A patch of helix, strand and loop poses a mixed chemical problem: nonpolar side chains, charges and backbone groups lie close together, and a binder has to accommodate them all. Here the patch belongs to an ABM domain-containing protein from Streptomyces, and the binder is a nanobody. Every structure and binding outcome below comes from computation, with no experiment behind it.

Target: MVVTMPPLGMRDGSARNSRCMKARHAMIRCMEKMTMLTLRPSAGRVEEVIAYYRTAGILEGSGAITAHVLVAEDDPGTVVVAALWADPAAYATWQNSPERLEFGRGMAPFFDSADGAHTREFRVAHGNIPDP

Starting nanobody: QVQLQESGGGLVQAGGSLRLSCAVSGSFFPGDKVDWYRQAPGKQRELVASLNFFGVENYADSVKGRFTITRDNAKNTVYLQMNSLKPEDTAVYYCHATGGSGGTSYPRVDYWGQGTQVTVSS

Co-folded model of the target and the binder:
């Protein structure tokens, strides 16, 4: 899967101060956001959570550039959903979407407590995916 | 740094409505759980409303049907809509959120606002 990024004009970058939008790769990296959702389902329910993601197809419709459901190799009770977003607005749109809210409600029965979901957000400072 | 700042409090007559806002400033919006607490003079702080990561809402019995918690991630804001207000609702209302550092190895972080006064006159 190739992720398409808009080109960043080097000429435009020279005309603007500290703005990221004109340096090719620097603008893209300044705006991109990665999110890590750590999920700790109830004992024995990790496979059900993974199946729910797969069956619902929710990540495929999220607008993320890439998204993966990961299982921690050293802690199989931990699932991490890693997603790359074009900018913070793309993530916010997803967070507010009715589809995400409905998916979240369907996830709730797989968890014993509110402690079962943790989020972390990162601004991407550097990546190795070339522009097309 | 994430900071929470409440607004929208004030004096209102019984039966009236207020909407509290909690502006979240900083580099991100904590995503795990958002809550409103309140503390009346001489009482312990109590949970009023919560909205967890999965979108499940919970309310104190005393406010069910009258209060609604929402969040808007595009505006980095949490709201508490308070309808049919009673003198018993008089309190300082606090915004609370969790998240932000809940990665694989780190504990969940709690964020608190400074509070906003709501006074309901009879």
């Amino acid at each position: 899967m190739v992720v398409t990024m808009p080109p960043l004009g080097m000429r435009d970058g020279s005309a603007r101060n500290s703005r990221c939008m004109k340096a090719r790769h620097a603008m893209i990296r300044c705006m991109e956001k990665m999110t890590m959702l750590t999920l700790r389902p109830s004992a024995g329910r990790v496979e059900e959570v993974i199946a729910y993601y797969r069956t619902a197809g929710i990540l495929e419709g999220s607008g993320a550039i890439t998204a993966h459901v990961l299982v921690a190799e050293d802690d199989p009770g931990t699932v991490v959903v890693a997603a790359l977003w074009a900018d913070p607005a793309a993530y916010a749109t997803w967070q507010n979407s009715p589809e995400r809210l409905e998916f979240g409600r369907g996830m709730a029965p797989f968890f014993d407590s509110a402690d079962g979901a943790h989020t972390r957000e990162f601004r991407v400072a550097h990546g190795n995916i070339p522009d097309p | 740094q994430v900071q929470l700042q409440e607004s929208g409090g004030g004096l209102v007559q019984a039966g009236g409505s207020l909407r509290l806002s909690c502006a979240v400033s900083g580099s991100f919006f904590p995503g795990d759980k958002v809550d409103w607490y309140r503390q009346a003079p001489g009482k312990q702080r109590e949970l009023v409303a919560s909205l967890n990561f999965f979108g499940v809402e919970n309310y104190a019995d005393s406010v069910k049907g009258r209060f609604t918690i929402t969040r808007d991630n595009a505006k980095n804001t949490v709201y508490l809509q308070m309808n049919s207000l009673k003198p018993e609702d008089t309190a300082v209302y606090y915004c609370h959120a969790t998240g932000g550092s809940g990665g694989t190895s780190y504990p969940r972080v709690d964020y608190w606002g400074q509070g906003t006064q709501v006074t309901v006159s009879s």

Residues are numbered sequentially along each chain. Each round mutates the template, the best nanobody so far, and is compared with it.

## Round 1

Problem: Is V109I predicted to weaken binding?

Solution: No, binding looks unaffected. Neither side chain at this CDR3 position keeps hold of the target, so the extra carbon probably has little to act on. The template stays.

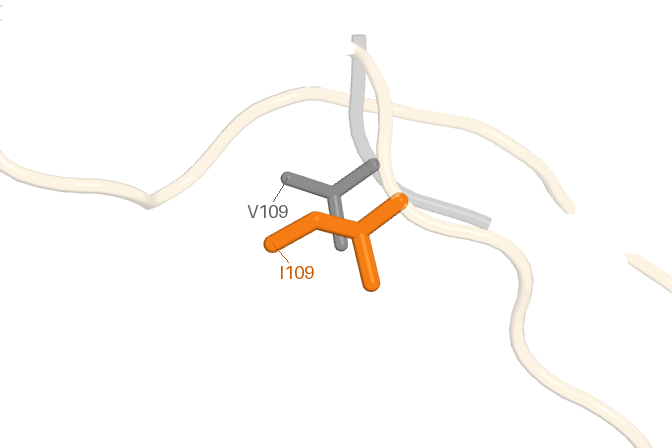
V109I, with no target residue near enough to draw; close-ups show old side chains gray, new ones orange and target residues blue. Here and below, any dashes link polar atoms that lie close in one sampled model; some don't hold up in repeat predictions, and the text doesn't count them.

## Round 2

Problem: Would the T98S variant be expected to bind better or worse?

Solution: Neither; about the same. Both residues at this CDR3 position lack lasting target contact. A hydrogen bond from the binder's G55 backbone to target R105 disappears at no evident cost. T98S is set aside.

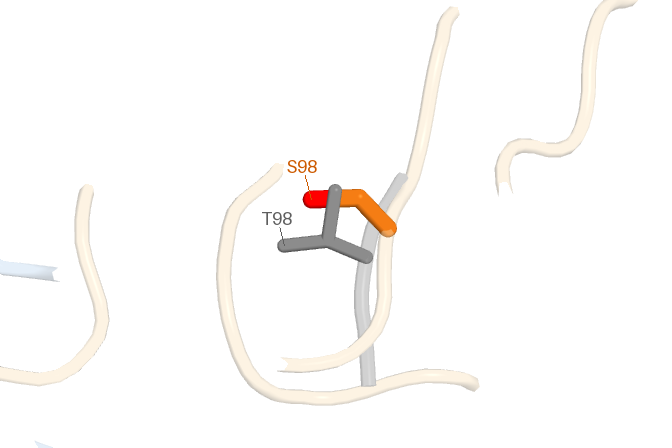
T98S, with no target residue within drawing range.

## Round 3

Problem: For predicted binding, is D32I an improvement or a regression?

Solution: A large regression. In CDR1, D32 rests against target H118 and hydrogen-bonds to T119, including its backbone. The variant yields no reliable model of the complex, plausibly because isoleucine's side chain cannot make such bonds. D32 stays.

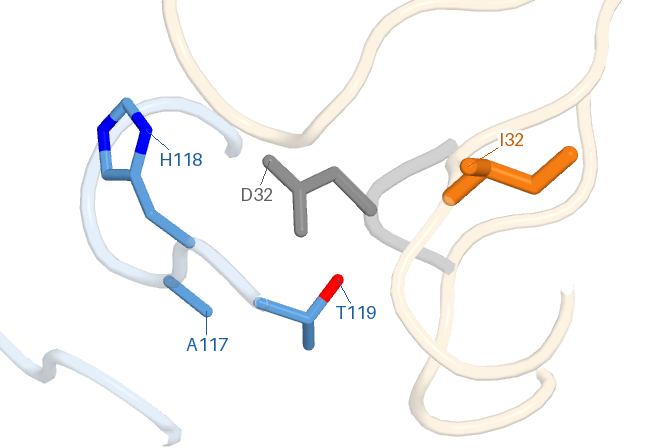
D32I overlaid on the template's pose, beside target A117, H118 and T119.

## Round 4

Problem: Is predicted binding lost with F29Y+F53W?

Solution: No, it is preserved. CDR1 position 29 only grazes target E121 either way. In CDR2, F53 lies against target L37, A117 and T119; tryptophan trades T119 for R100, to which its backbone also hydrogen-bonds. A larger ring seems to fit, but the template is unchanged.

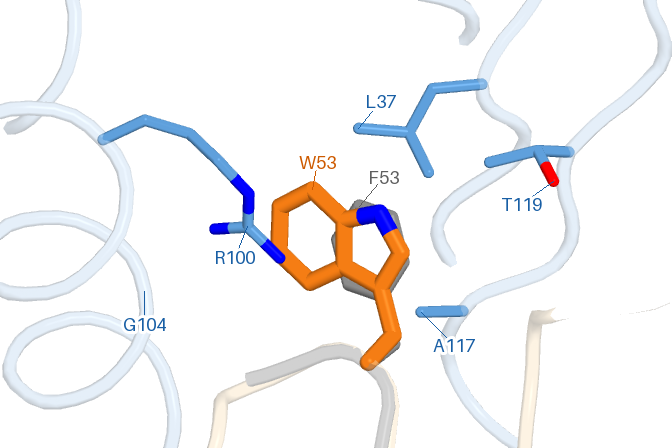
F53W among target L37, R100, G104, A117 and T119.

## Round 5

Problem: Does D32Y+G99A+R108S weaken modelled binding?

Solution: Yes, it does, and the variant cannot be placed with confidence. CDR3's G99 only brushes target T119, but R108 supplies a salt bridge to target D115 and hydrogen bonds to D115, A117 and H118. Removing that charge or D32's carboxylate could be responsible. All three mutations are dropped.

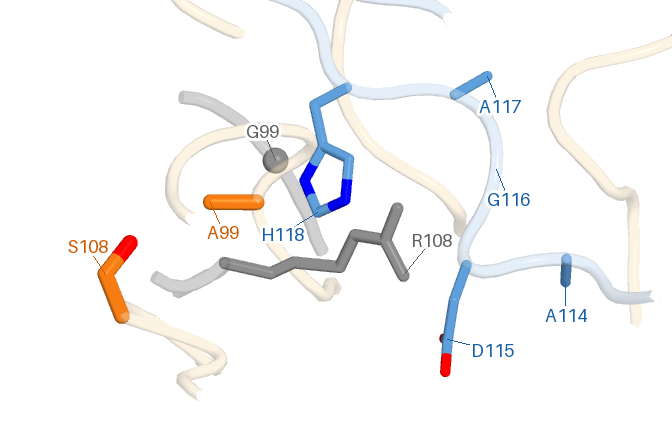
R108S and G99A overlaid on the template's pose, near target A114 through H118.

## Round 6

Problem: Should G99K+G102A bind better or worse in the model?

Solution: Better. K99 reaches target H118 and hydrogen-bonds to T119. Also in CDR3, A102 lies along target G116, A117 and H118 and forms a backbone-to-backbone bond with D115, where glycine had no lasting contact. These gains apparently outweigh several contacts the binder's R108 gives up. The pair shares the credit and enters the template.

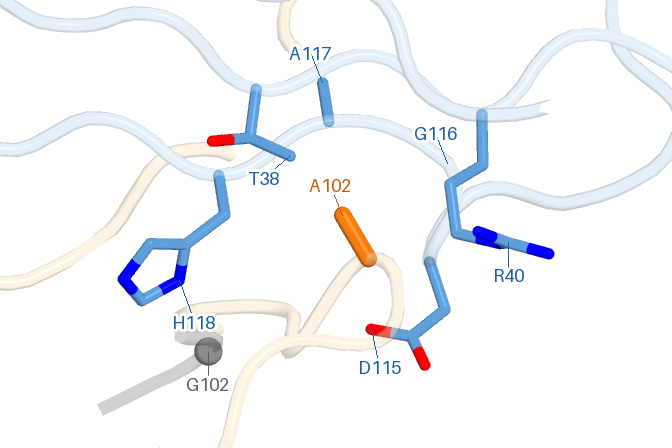
G102A near target R40 and D115 through H118, with the old binder overlaid on the new pose.

## Round 7

Problem: Is D32S+G100V+G103E a computed improvement or regression?

Solution: A large regression, with no trustworthy binding arrangement. In the template, D32 bonds to target T119, CDR3's G100 backbone bonds to H118, and G103 skims R40. Serine may fall short, or the larger side chains may crowd the loop; the causes cannot be separated. None is kept.

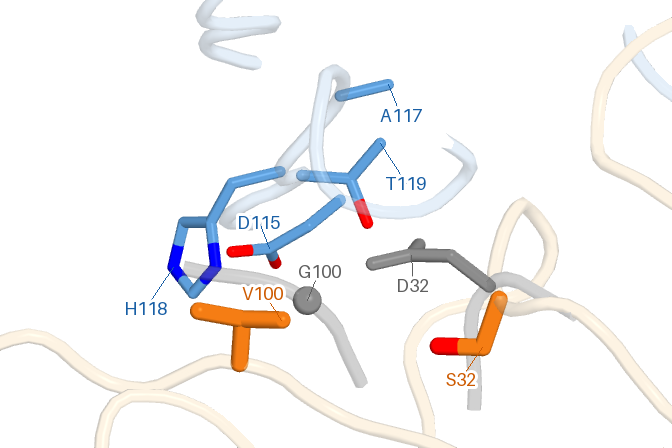
G100V and D32S overlaid on the template's pose, near target D115, A117, H118 and T119.

## Round 8

Problem: Is binding expected to be lost with D32E?

Solution: No, it holds. The longer acid gives up target T119 and approaches the like-charged E121. The nanobody repositions, losing some other contacts while its K33 gains a salt bridge to target D115, which may compensate. The template keeps D32.

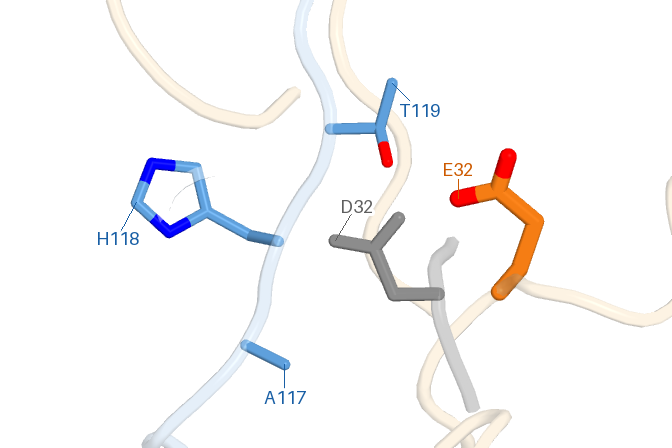
D32E beside target A117, H118 and T119.

## Round 9

Problem: Is F54D+A102G predicted to weaken binding?

Solution: Yes, greatly, and no dependable complex emerges. CDR2's F54 nestles among target G104, M107, A108, F111 and A117, nonpolar surroundings that probably disfavor a carboxylate. A102G also removes a methyl group lying along target G116 to H118, so neither mutation alone can be blamed. Both are discarded.

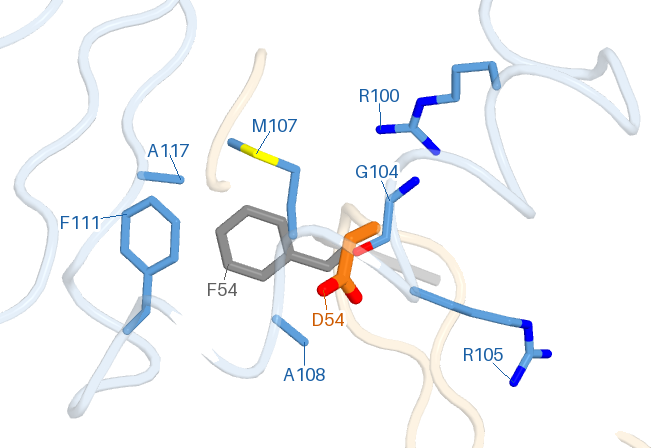
F54D overlaid on the template's pose, among target residues including G104, M107, A108 and F111.

## Round 10

Problem: Would F53K be expected to bind better or worse?

Solution: Much worse, and its placement is uncertain. F53 covers target L37, A117 and T119. Since tryptophan is tolerated here, the likely trouble is putting a charge on this largely nonpolar surface. F53 stays.

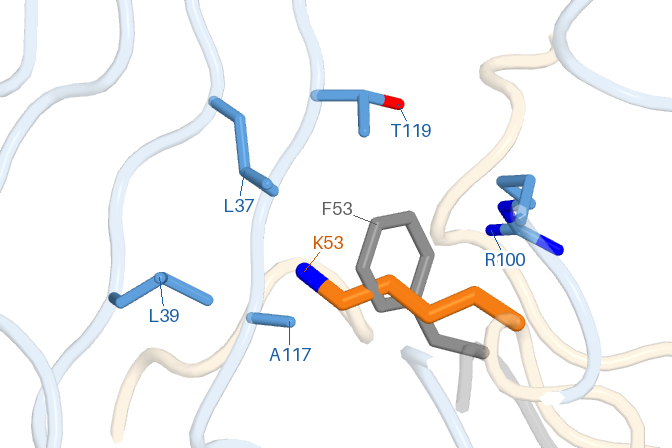
F53K overlaid on the template's pose, near target L37, L39, R100, A117 and T119.

## Round 11

Problem: In predicted binding, is Y106D an improvement or a regression?

Solution: An improvement. CDR3's Y106 touches target H118 and hydrogen-bonds to R120, whereas aspartate makes no lasting contact. The nanobody resettles: its K33 forms a salt bridge with target D115 and its N52 bonds to the A114 backbone, while some other contacts lapse. A similar rearrangement brings no gain in round 8, so contacts explain this incompletely. Y106D joins the template.

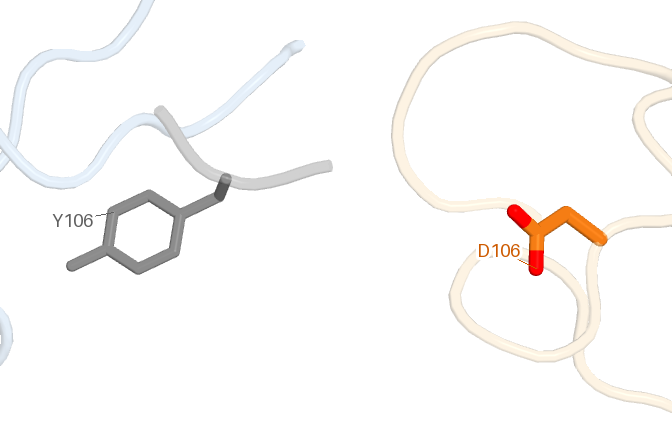
Y106D, with the old binder overlaid on the new pose and no target residue near enough to draw.

## Round 12

Problem: Is modelled binding lost with P30S+G31L+G100A?

Solution: No, it is gained. In CDR1, position 30 still only grazes target Q95 and position 31 stays unengaged, but the F29 backbone gains a bond to target R100. The binder's A100 leans on target T119 and E121, replacing glycine's backbone bond to T119. Either loop could contribute, and all three mutations carry forward.

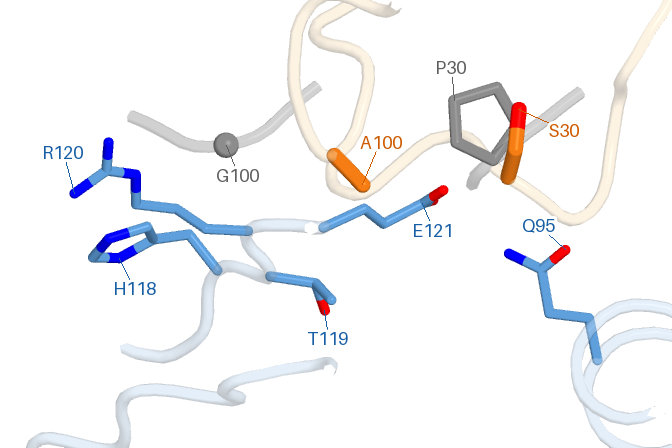
G100A and P30S near target Q95 and H118 through E121.

## Round 13

Problem: Does S50D+A100G weaken predicted binding?

Solution: Yes, sharply. CDR2 position 50 loses its faint touch on target A114, and binder position 100 goes from contacting T119 and E121 to merely brushing H118. The nanobody moves, gaining some contacts but breaking its D32 bonds to target T119 and its F29 bond to R100. The lost methyl, the new charge or both may be at fault. The template stands.

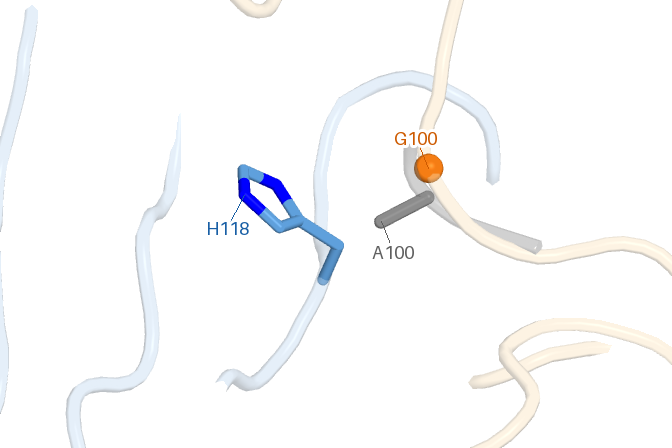
A100G near target H118, with the old binder overlaid on the new pose.

## Round 14

Problem: Is F53L+N58S expected to bind better or worse?

Solution: Neither; about the same. Leucine touches target L37 and A117 more lightly than phenylalanine but remains nonpolar. In CDR2, S58 keeps asparagine's bond to the target A114 backbone while losing D112 and S113. Those contacts seem dispensable, and the template is retained.

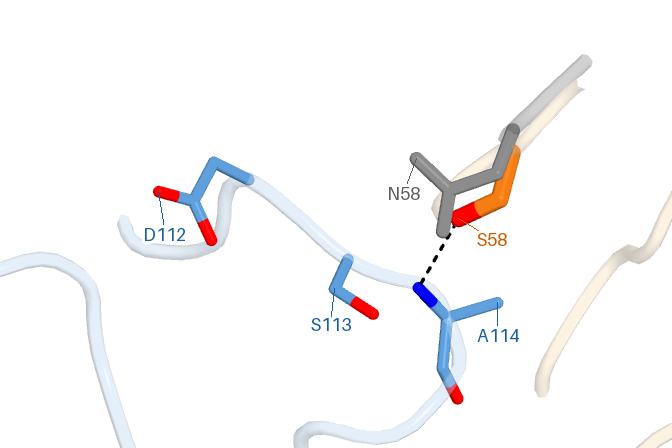
N58S beside target D112, S113 and A114.

## Round 15

Problem: Is F29L+T98S a predicted improvement or regression?

Solution: Neither; it performs on par. Like F29, leucine sits against target N96 and L101 and keeps the backbone bond to R100, suggesting that a ring is unnecessary. Position 98 again stays out of contact. Neither mutation is adopted.

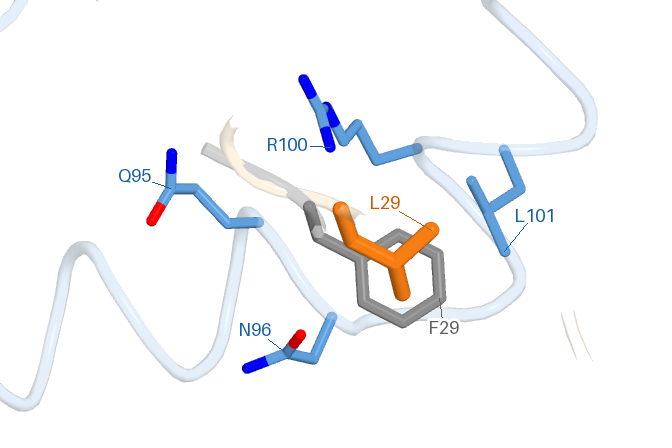
F29L among target Q95, N96, R100 and L101.

## What the predictions favor

The best design comes from round 12 and carries P30S+G31L+G99K+G100A+G102A+Y106D. It is predicted, with a confidently modelled interface, to bind far better than the starting nanobody.

Final nanobody: QVQLQESGGGLVQAGGSLRLSCAVSGSFFSLDKVDWYRQAPGKQRELVASLNFFGVENYADSVKGRFTITRDNAKNTVYLQMNSLKPEDTAVYYCHATKASAGTSDPRVDYWGQGTQVTVSS

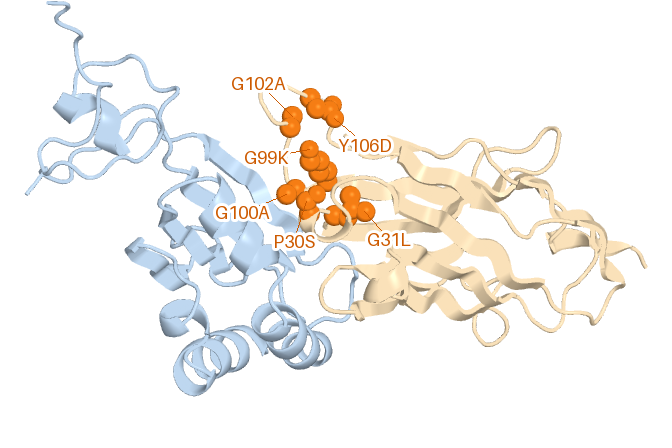
The final complex, with the target pale blue, the binder pale orange and side chains that differ from the start as orange spheres.

The predictions favor nonpolar binder side chains at three places: F54 against target L39, M107, A108 and F111, with V56 alongside; phenylalanine, tryptophan or leucine at 53, facing target L37 and A117; and phenylalanine or leucine at 29, beside target L101.

They also favor an acid at binder position 32, where aspartate bonds to target T119, and a small A100 against T119 and E121. The binder's K33 pairs with target D115, while N52 and N58 bond to the backbone around A114. K99, A102 and D106 arrive with predicted gains, though none is among the final contacts.

Avoid isoleucine at binder position 32 and lysine at 53, each a large predicted loss on its own. Aspartate at 50 or 54, and valine or a return to glycine at 100, are also suspect, but only as parts of combined mutations.